# Designing a minibinder against the SmtB repressor

This site on the bacterial transcriptional repressor SmtB posed a problem of mixed chemistry. Its largely helical surface set aliphatic and aromatic side chains beside charged and polar ones. A binder had to cover the nonpolar patches without stranding the polar groups away from water.

Target sequence: MRDESKIIDAEAVHTARQSLPSEYSFAALELFYKVFADTTRIKILFALKEVELCVYDICAALSLKQSTVSQQLRFLRQTCIVKSRQEGKNVYYSLDDNHITSILLMGLEHINEKR

Starting minibinder, 73 residues: QSYEDLIEEAREILREVRPDDEEGRQIARTAKLAIAILELAADDDSDFKVDLPTVRKIITELAKRHRRAKRRQ

Backbone model:
């Protein structure tokens, strides 16, 4: 039995409950958002949103140390947020898909619209 | 329960899952996410924090889903 000790709008509560994902989905989404909850990772992702870059060029674009960038790229690749390919002597990184780009841009748009 | 124990549980699921349907692919993707998060949190040089009960809930559900998928085969 659910706790219904105080409900103001029963129809709205019913509608909200019908749209909830599972408890599993809530937990997985929390972890997913943690991937984005870091300034350095956000900078790297924005550098990659329109181009492929190797580690050296990411470092140059962001003025970051190679050890920092390499560590974050390893994490981002392991979580399937970025992908990599080898071309010649260098490994190039890019965003895994368009969903990642959309998350970055929608967040920035929201922040800029509301001051 | 340690970070290492949780990582190994998720790795076992990842090794056994067949990513040839949507259920299997989702299990694999979520297991990879959990492993990466736990490895970062366990790194002594990292200040990354994770709520272990949250990760435990995910791994428990992945194991449950994986067991059901195996029984159907």
């Amino acid at each position: 039995m659910r706790d219904e000790s105080k409900i103001i709008d029963a129809e709205a509560v019913h509608t909200a409950r019908q749209s909830l994902p599972s408890e599993y989905s809530f937990a997985a989404l929390e972890l997913f958002y943690k991937v984005f909850a870091d300034t350095t990772r956000i900078k790297i992702l924005f550098a990659l949103k329109e181009v492929e870059l190797c580690v050296y060029d990411i470092c140059a674009a962001l003025s970051l140390k190679q050890s920092t960038v390499s560590q974050q790229l390893r994490f981002l690749r392991q979580t399937c947020i970025v992908k990599s390919r080898q071309e010649g002597k260098n490994v190039y990184y890019s965003l895994d898909d368009n969903h990642i780009t959309s998350i970055l841009l929608m967040g920035l748009e929201h922040i800029n619209e509301k001051r | 329960q340690s970070y290492e124990d949780l990582i190994e549980e998720a790795r076992e699921i990842l090794r056994e899952v067949r990513p040839d349907d949507e259920e299997g692919r989702q299990i694999a993707r979520t297991a990879k996410l959990a492993i990466a998060i736990l490895e970062l949190a366990a790194d002594d040089d990292s200040d990354f924090k994770v709520d272990l009960p949250t990760v435990r809930k995910i791994i428990t559900e992945l194991a449950k889903r994986h067991r059901r998928a195996k029984r159907r085969q």

In the starting model, binder helix 2 lay against target Tyr24, Leu31, Phe32, Phe75, Gln78 and Thr79. Helix 3 covered target Tyr24, Ala27 and Leu31, and the loop between these helices reached target Lys34.

Structures and outcomes alike were computed, with a model's score standing in for an assay. Each candidate was made from the best design so far, called the reference, and compared with it. Mutation names always refer to the binder.

## 1. A36R

A36R ranked worse than the starting design and was dropped. Binder Ala36, in helix 2, had rested against target Phe75 and Gln78. With arginine there, the complex could not be modelled with confidence. A long, charged side chain probably did not fit where a methyl group already reached the target.

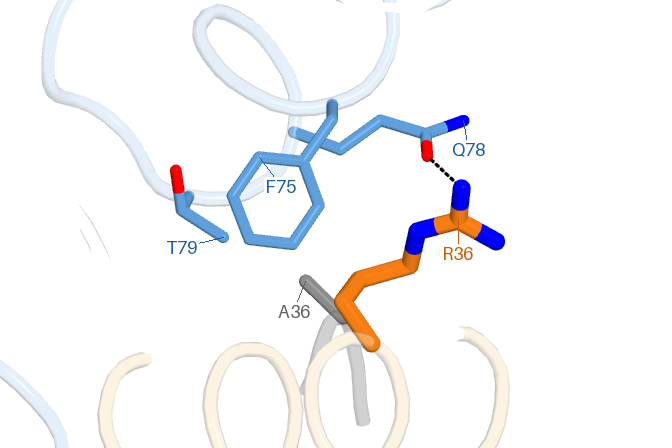
A36R beside target Phe75, Gln78 and Thr79, with the old side chain in gray, the new one in orange and target residues in blue. Only one of the repeated predictions is pictured each time, with dashes for its possible hydrogen bonds; the text goes by what most predictions agree on, which may be fewer bonds.

## 2. Y3A+L40M

Y3A+L40M gave a predicted gain and became the reference. Binder position 3, in helix 1, made no lasting target contact as either residue. In helix 2, Met40 lay against target Phe75 as Leu40 had, while binder Ile58 added a contact with target Tyr24. Flexible methionine may have adapted better to the phenyl ring, but neither mutation was tested alone.

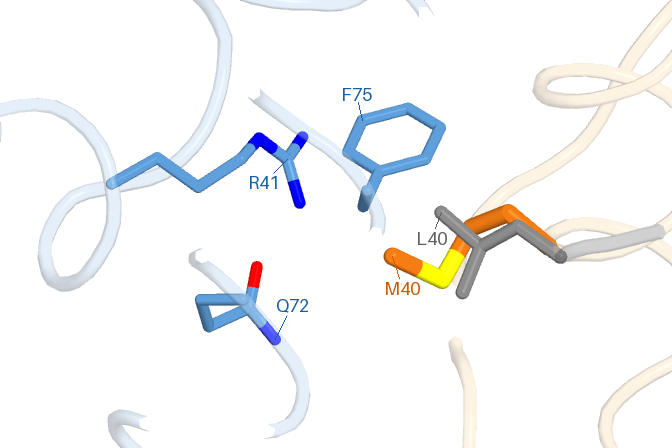
L40M with target Arg41, Gln72 and Phe75.

## 3. A36Q+E61G

A36Q+E61G was far inferior by the score and was discarded. Binder Ala36 had met target Phe75 and Gln78, and Glu61, in helix 3, had leaned on target Tyr24. The candidate had no reliable bound arrangement. Glutamine may have crowded position 36, while glycine removed a contacting side chain and could have loosened the helix.

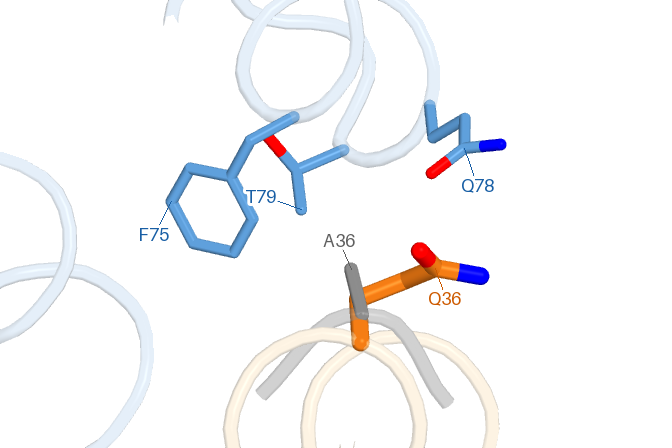
A36Q with target Phe75, Gln78 and Thr79.

## 4. V55D

Predicted affinity decreased with V55D, so the reference stood. Binder Val55, in helix 3, had covered target Leu31, whereas Asp55 only grazed target Lys34. Binder Lys49 lost its backbone hydrogen bond to that lysine, and helix 3 lost contacts with target Ala27 and Tyr24. New contacts along helix 2 did not compensate. A carboxylate was probably a poor substitute for nonpolar packing against leucine.

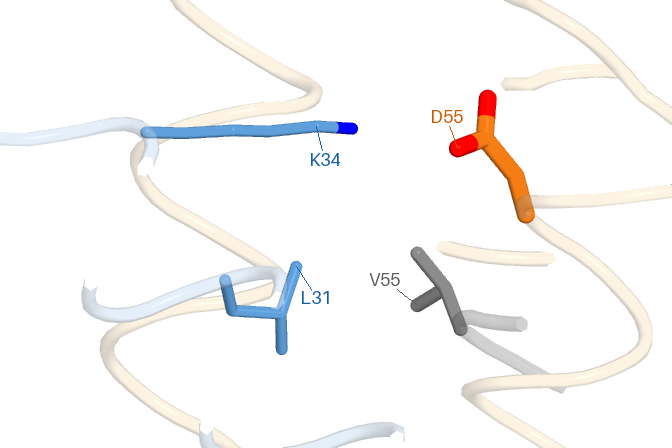
V55D with target Leu31 and Lys34.

## 5. F48Q

F48Q produced a predicted loss and was not kept. In the reference, binder Phe48 reached from the loop to target Lys34 and Phe75. The glutamine version could not be placed on the target with confidence. The lysine's hydrocarbon stem and the neighboring ring likely suited a nonpolar partner better than an amide.

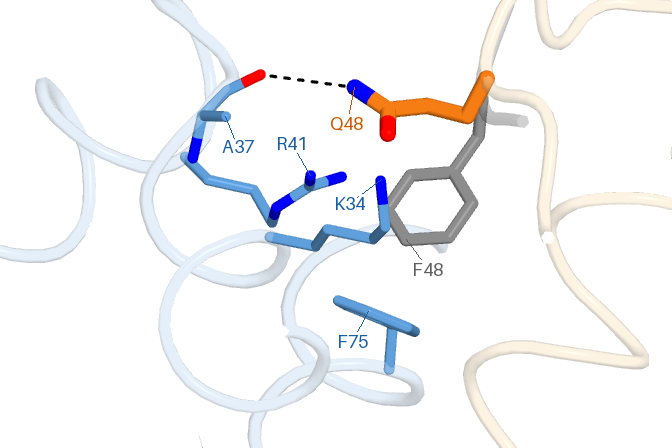
F48Q with target Lys34, Ala37, Arg41 and Phe75.

## 6. V55G+I58V

V55G+I58V ranked worse and was set aside. Both mutations trimmed binder helix 3. Gly55 gave up the contact with target Leu31, and Val58 kept target Ala27 and Leu31 but no longer reached Tyr24 or Ala28. The backbone hydrogen bond from binder Lys49 also disappeared. New contacts, including a salt bridge between binder Lys57 and target Glu30, apparently could not offset the thinner nonpolar packing.

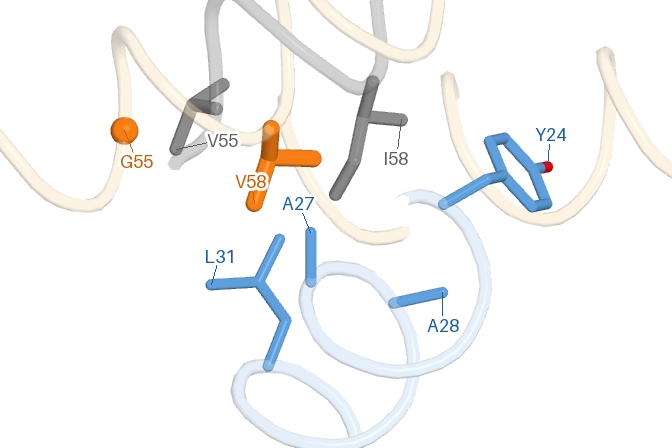
I58V and V55G with target Tyr24, Ala27, Ala28 and Leu31.

## 7. A36G

A36G was superior by the score and became the reference. Where binder Ala36 had pressed on target Phe75 and Gln78, Gly36 only brushed those residues and Thr79. Binder Lys32, a turn earlier, gained a contact with target Cys80. Although glycine usually costs helix stability, removing the methyl group may have let helix 2 settle more comfortably against the target.

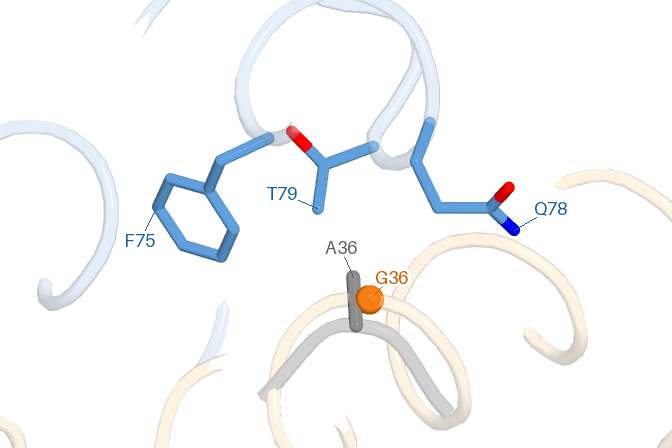
A36G with target Phe75, Gln78 and Thr79.

## 8. F48W+T54S

F48W+T54S brought a large predicted loss and was dropped. Binder Trp48 met target Lys34 and Phe75, as phenylalanine had. In helix 3, Ser54 lost threonine's contact with target Ala27 and only skimmed Glu30. Binder Lys49 lost its backbone hydrogen bond, and Val55 left target Leu31. The larger ring may have displaced the loop, though the smaller serine could also have been responsible.

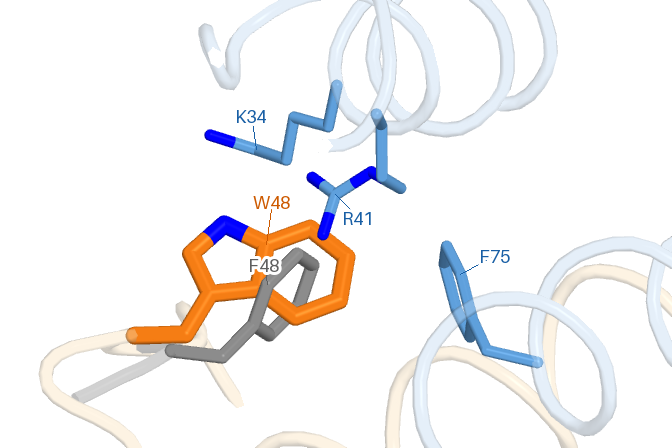
F48W with target Lys34, Arg41 and Phe75.

## 9. T54R

With T54R, predicted affinity decreased and the reference was retained. Binder Arg54 formed a salt bridge with target Glu30 but abandoned threonine's packing on target Ala27, and binder Ile58 lost touch with target Ala28. An ion pair competing with water was probably worth less than the close packing it replaced.

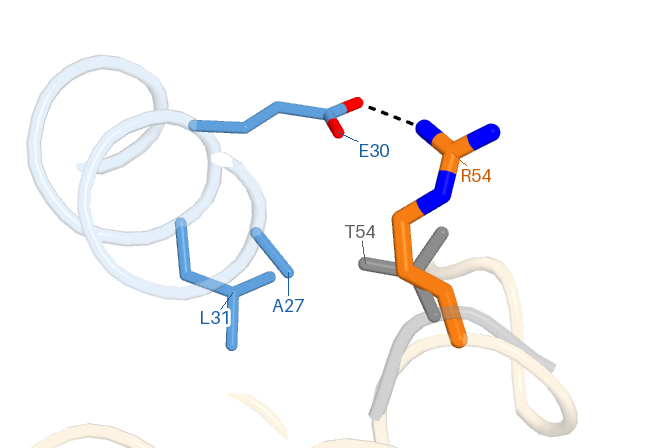
T54R with target Ala27, Glu30 and Leu31.

## 10. D45V+R65K

D45V+R65K was inferior by the score and went no further. Binder loop position 45 hardly reached target Gln71 as either residue. In helix 3, Lys65 lay on target Tyr24 as Arg65 had. The contacts did not explain the result, although arginine's flat guanidinium group may stack on a ring better than an amine does.

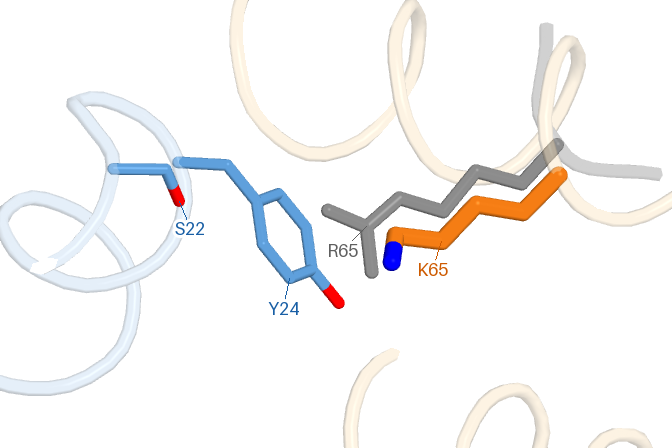
R65K with target Ser22 and Tyr24.

## 11. L33F+F48L

L33F+F48L ranked about level with the reference and did not replace it. In binder helix 2, Phe33 kept leucine's contacts with target Leu31, Phe32 and Thr79, while Leu48 kept target Lys34 and Phe75. Binder Lys57 gained a salt bridge to target Glu23, but binder Thr30, Lys32 and Val55 each lost packing. Both sites may have tolerated another hydrophobic residue, or opposing effects may have cancelled.

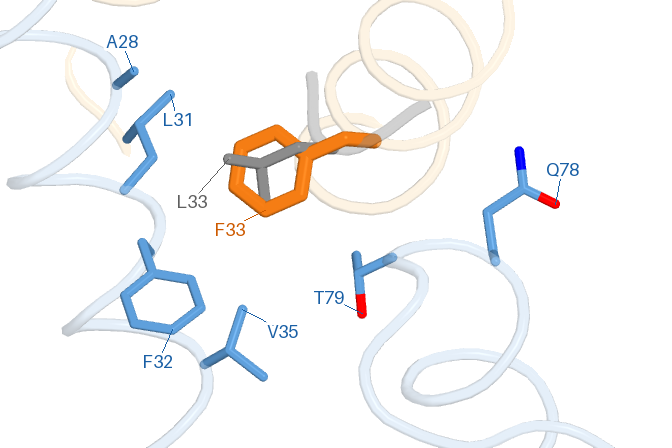
L33F with target Leu31, Phe32, Thr79 and their neighbors.

## 12. I58F

I58F ranked worse and was not carried forward. Binder Phe58 touched target Ala27, Ala28 and Leu31, like the isoleucine before it. However, binder Thr54 came off target Ala27 and Val55 came off Leu31. The ring may have propped that part of helix 3 away from the surface, outweighing gains such as a hydrogen bond from binder Arg65 to target Tyr24.

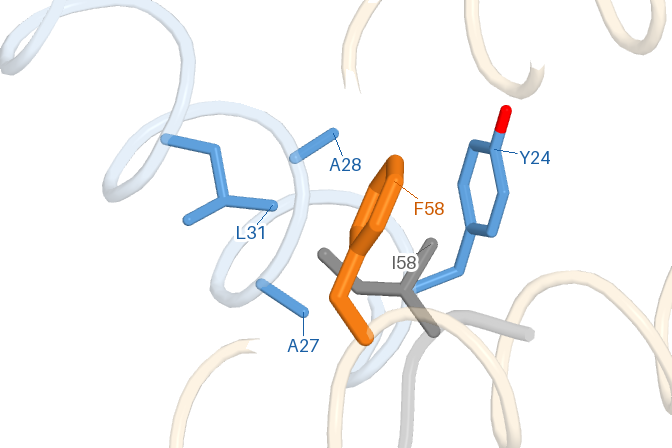
I58F with target Tyr24, Ala27, Ala28 and Leu31.

## 13. S46A+E61D

A predicted loss followed S46A+E61D, leaving the reference in place. Binder Ser46, in the loop, had no stable target contact, and Ala46 only grazed target Gln71. Asp61 stayed against target Tyr24, to which binder Arg65 gained a hydrogen bond. These contacts offered no clear cause, though aspartate generally supports a helix less well than glutamate.

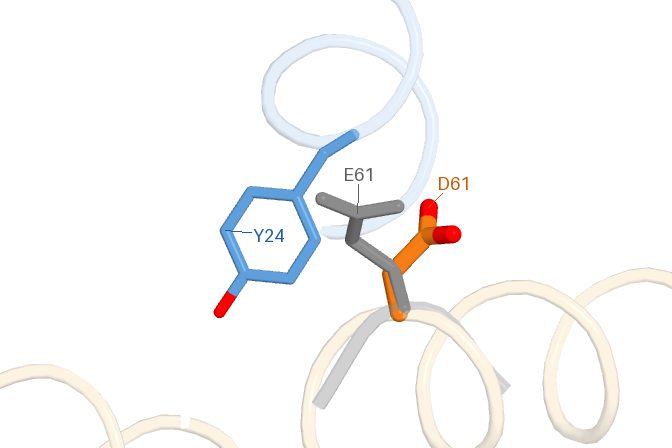
E61D with target Tyr24.

## 14. S46T+L62F

S46T+L62F was inferior by the score and was discarded. Binder position 46 remained without a steady partner. In helix 3, Phe62 took over leucine's contact with target Tyr24, and binder Ile37 newly reached target Lys34. Pairing two aromatic rings brought no evident benefit, and the contacts left the decline unexplained.

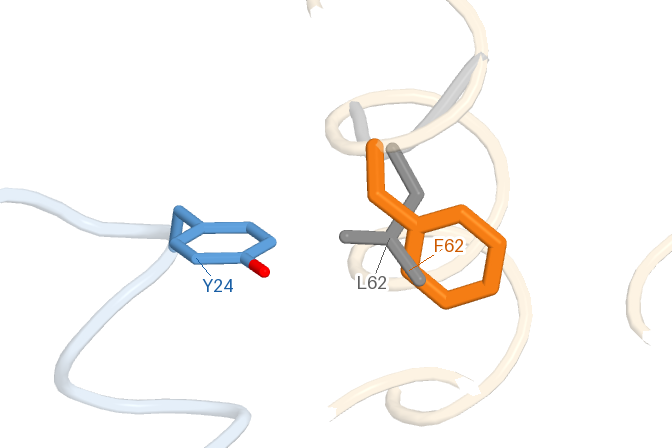
L62F with target Tyr24.

## 15. F48Q+R65F

F48Q+R65F ranked far worse and was dropped. Binder Phe48 had covered target Lys34 and Phe75, and Arg65 had lain on target Tyr24, but the new complex was too uncertain to interpret. F48Q alone had already had that effect on an earlier reference, so the polar loop residue was a likely contributor. The share due to Phe65 was unknown.

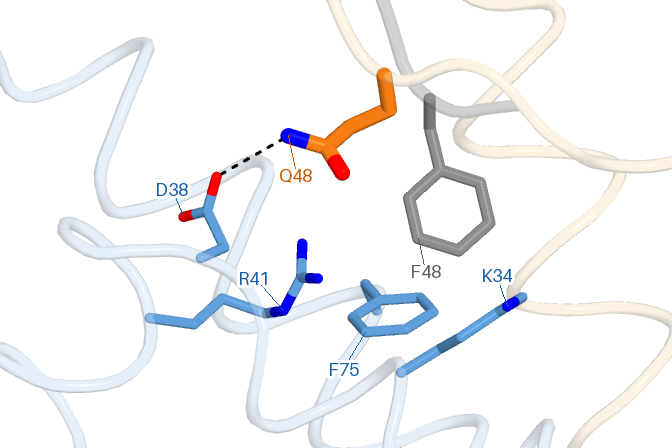
F48Q with target Lys34, Asp38, Arg41 and Phe75.

## 16. D51S+T54N

Predicted affinity increased with D51S+T54N, which became the reference. Binder loop position 51 had no lasting target contact before or after. Asn54 preserved the packing on target Ala27 and added a hydrogen bond to Glu30, although binder Phe48 lost its contact with target Phe75. Unlike serine or arginine, asparagine engaged both Ala27 and Glu30. That offered a plausible explanation, but removing the charge at position 51 may also have helped.

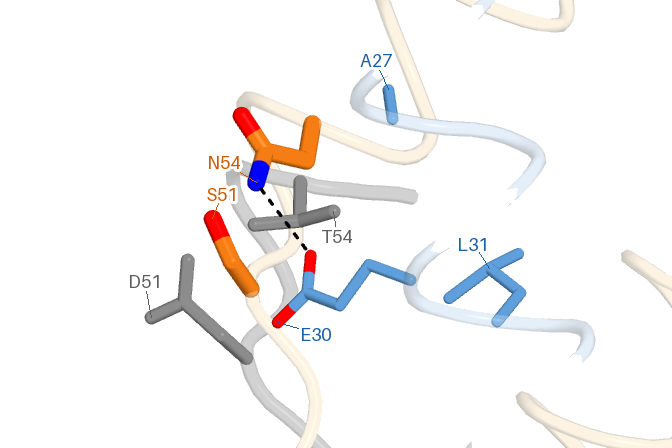
T54N and D51S with target Ala27, Glu30 and Leu31.

## 17. G36R

G36R caused a large predicted loss, so glycine stayed. Binder Gly36 had sat lightly against target Phe75, Gln78 and Thr79, and arginine again left no trustworthy model of the complex. The repeat on a different reference strengthened the inference that this spot had little room for a side chain.

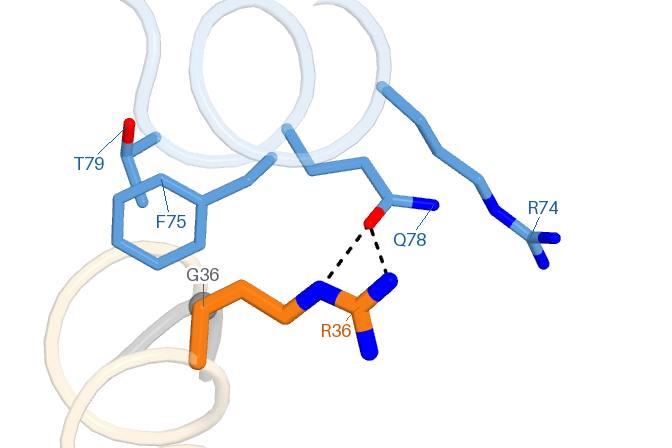
G36R with target Arg74, Phe75, Gln78 and Thr79.

## 18. F48M

F48M ranked better and took over as the reference. Binder Met48 lay against target Lys34, just as Phe48 did in the preceding reference, so the contacts alone did not account for the gain. A flexible nonpolar chain may have followed the lysine's stem better than a rigid ring, while avoiding the polarity of glutamine.

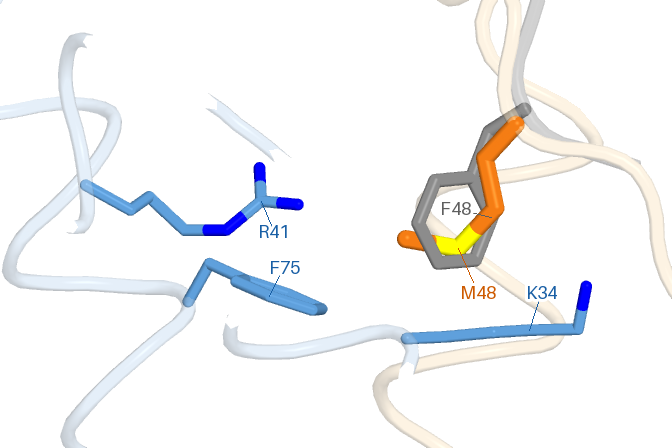
F48M with target Lys34, Arg41 and Phe75.

## 19. K32Y+M40I

K32Y+M40I gave a predicted loss and was not adopted. In binder helix 2, Lys32 had made a backbone hydrogen bond to target Gln78 and touched Cys80. Tyr32 lay against both, but without the hydrogen bond. Ile40 kept methionine's contact with target Phe75. Either the missing bond or the stiffer, branched isoleucine could have been the cause.

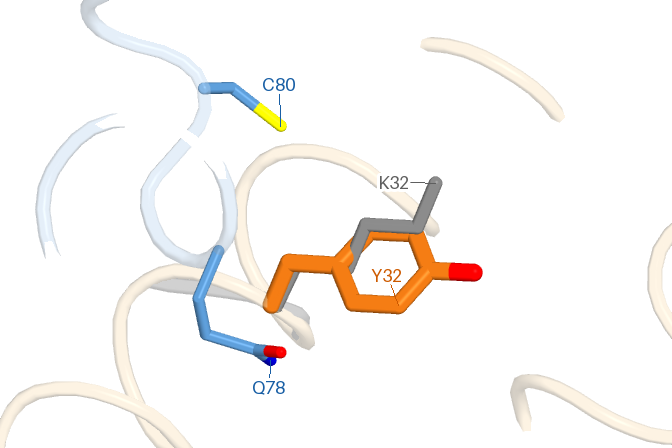
K32Y with target Gln78 and Cys80.

## The final design

The best design was candidate 18, carrying Y3A+A36G+L40M+F48M+D51S+T54N. It ranked far better than the start, and its interface was modelled with confidence.

Final sequence: QSAEDLIEEAREILREVRPDDEEGRQIARTAKLAIGILEMAADDDSDMKVSLPNVRKIITELAKRHRRAKRRQ

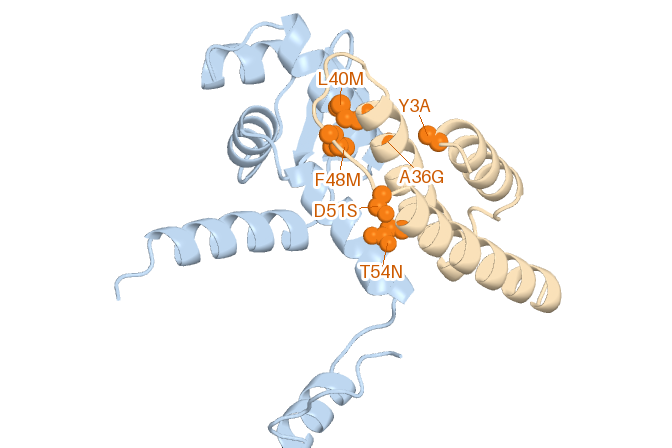
The final complex, with the target in pale blue, the binder in pale orange and side chains that differ from the start as orange spheres.

## What the predictions favored

The predictions favored a core of medium-sized hydrophobic side chains. Binder Leu33, Ile37, Val55 and Ile58 surrounded target Leu31, and Ile37 and Met40 covered target Phe75. Target Tyr24 was enclosed by binder Thr30, which hydrogen-bonded to it, and by Ile58, Glu61, Leu62 and Arg65.

Binder position 36, facing target Phe75, Gln78 and Thr79, scored best as glycine. Position 48 favored a nonpolar residue against target Lys34, with methionine preferred. At position 54, the best candidates had asparagine, which bonded to target Glu30 without leaving Ala27, though it was never tested alone.

Polar contacts completed the modelled interface. Binder Lys32 and Lys49 made backbone hydrogen bonds to target Gln78 and Lys34, respectively, while binder Arg29 paired with target Asp96 and binder Lys57 with target Glu23.

The predictions argued against long side chains at binder position 36, glutamine at 48, aspartate at 55, phenylalanine at 58 and a salt bridge at 54 that sacrificed packing. Paired mutations also cast doubt on tryptophan at 48, on shrinking 55 and 58, and on altering the residues around target Tyr24.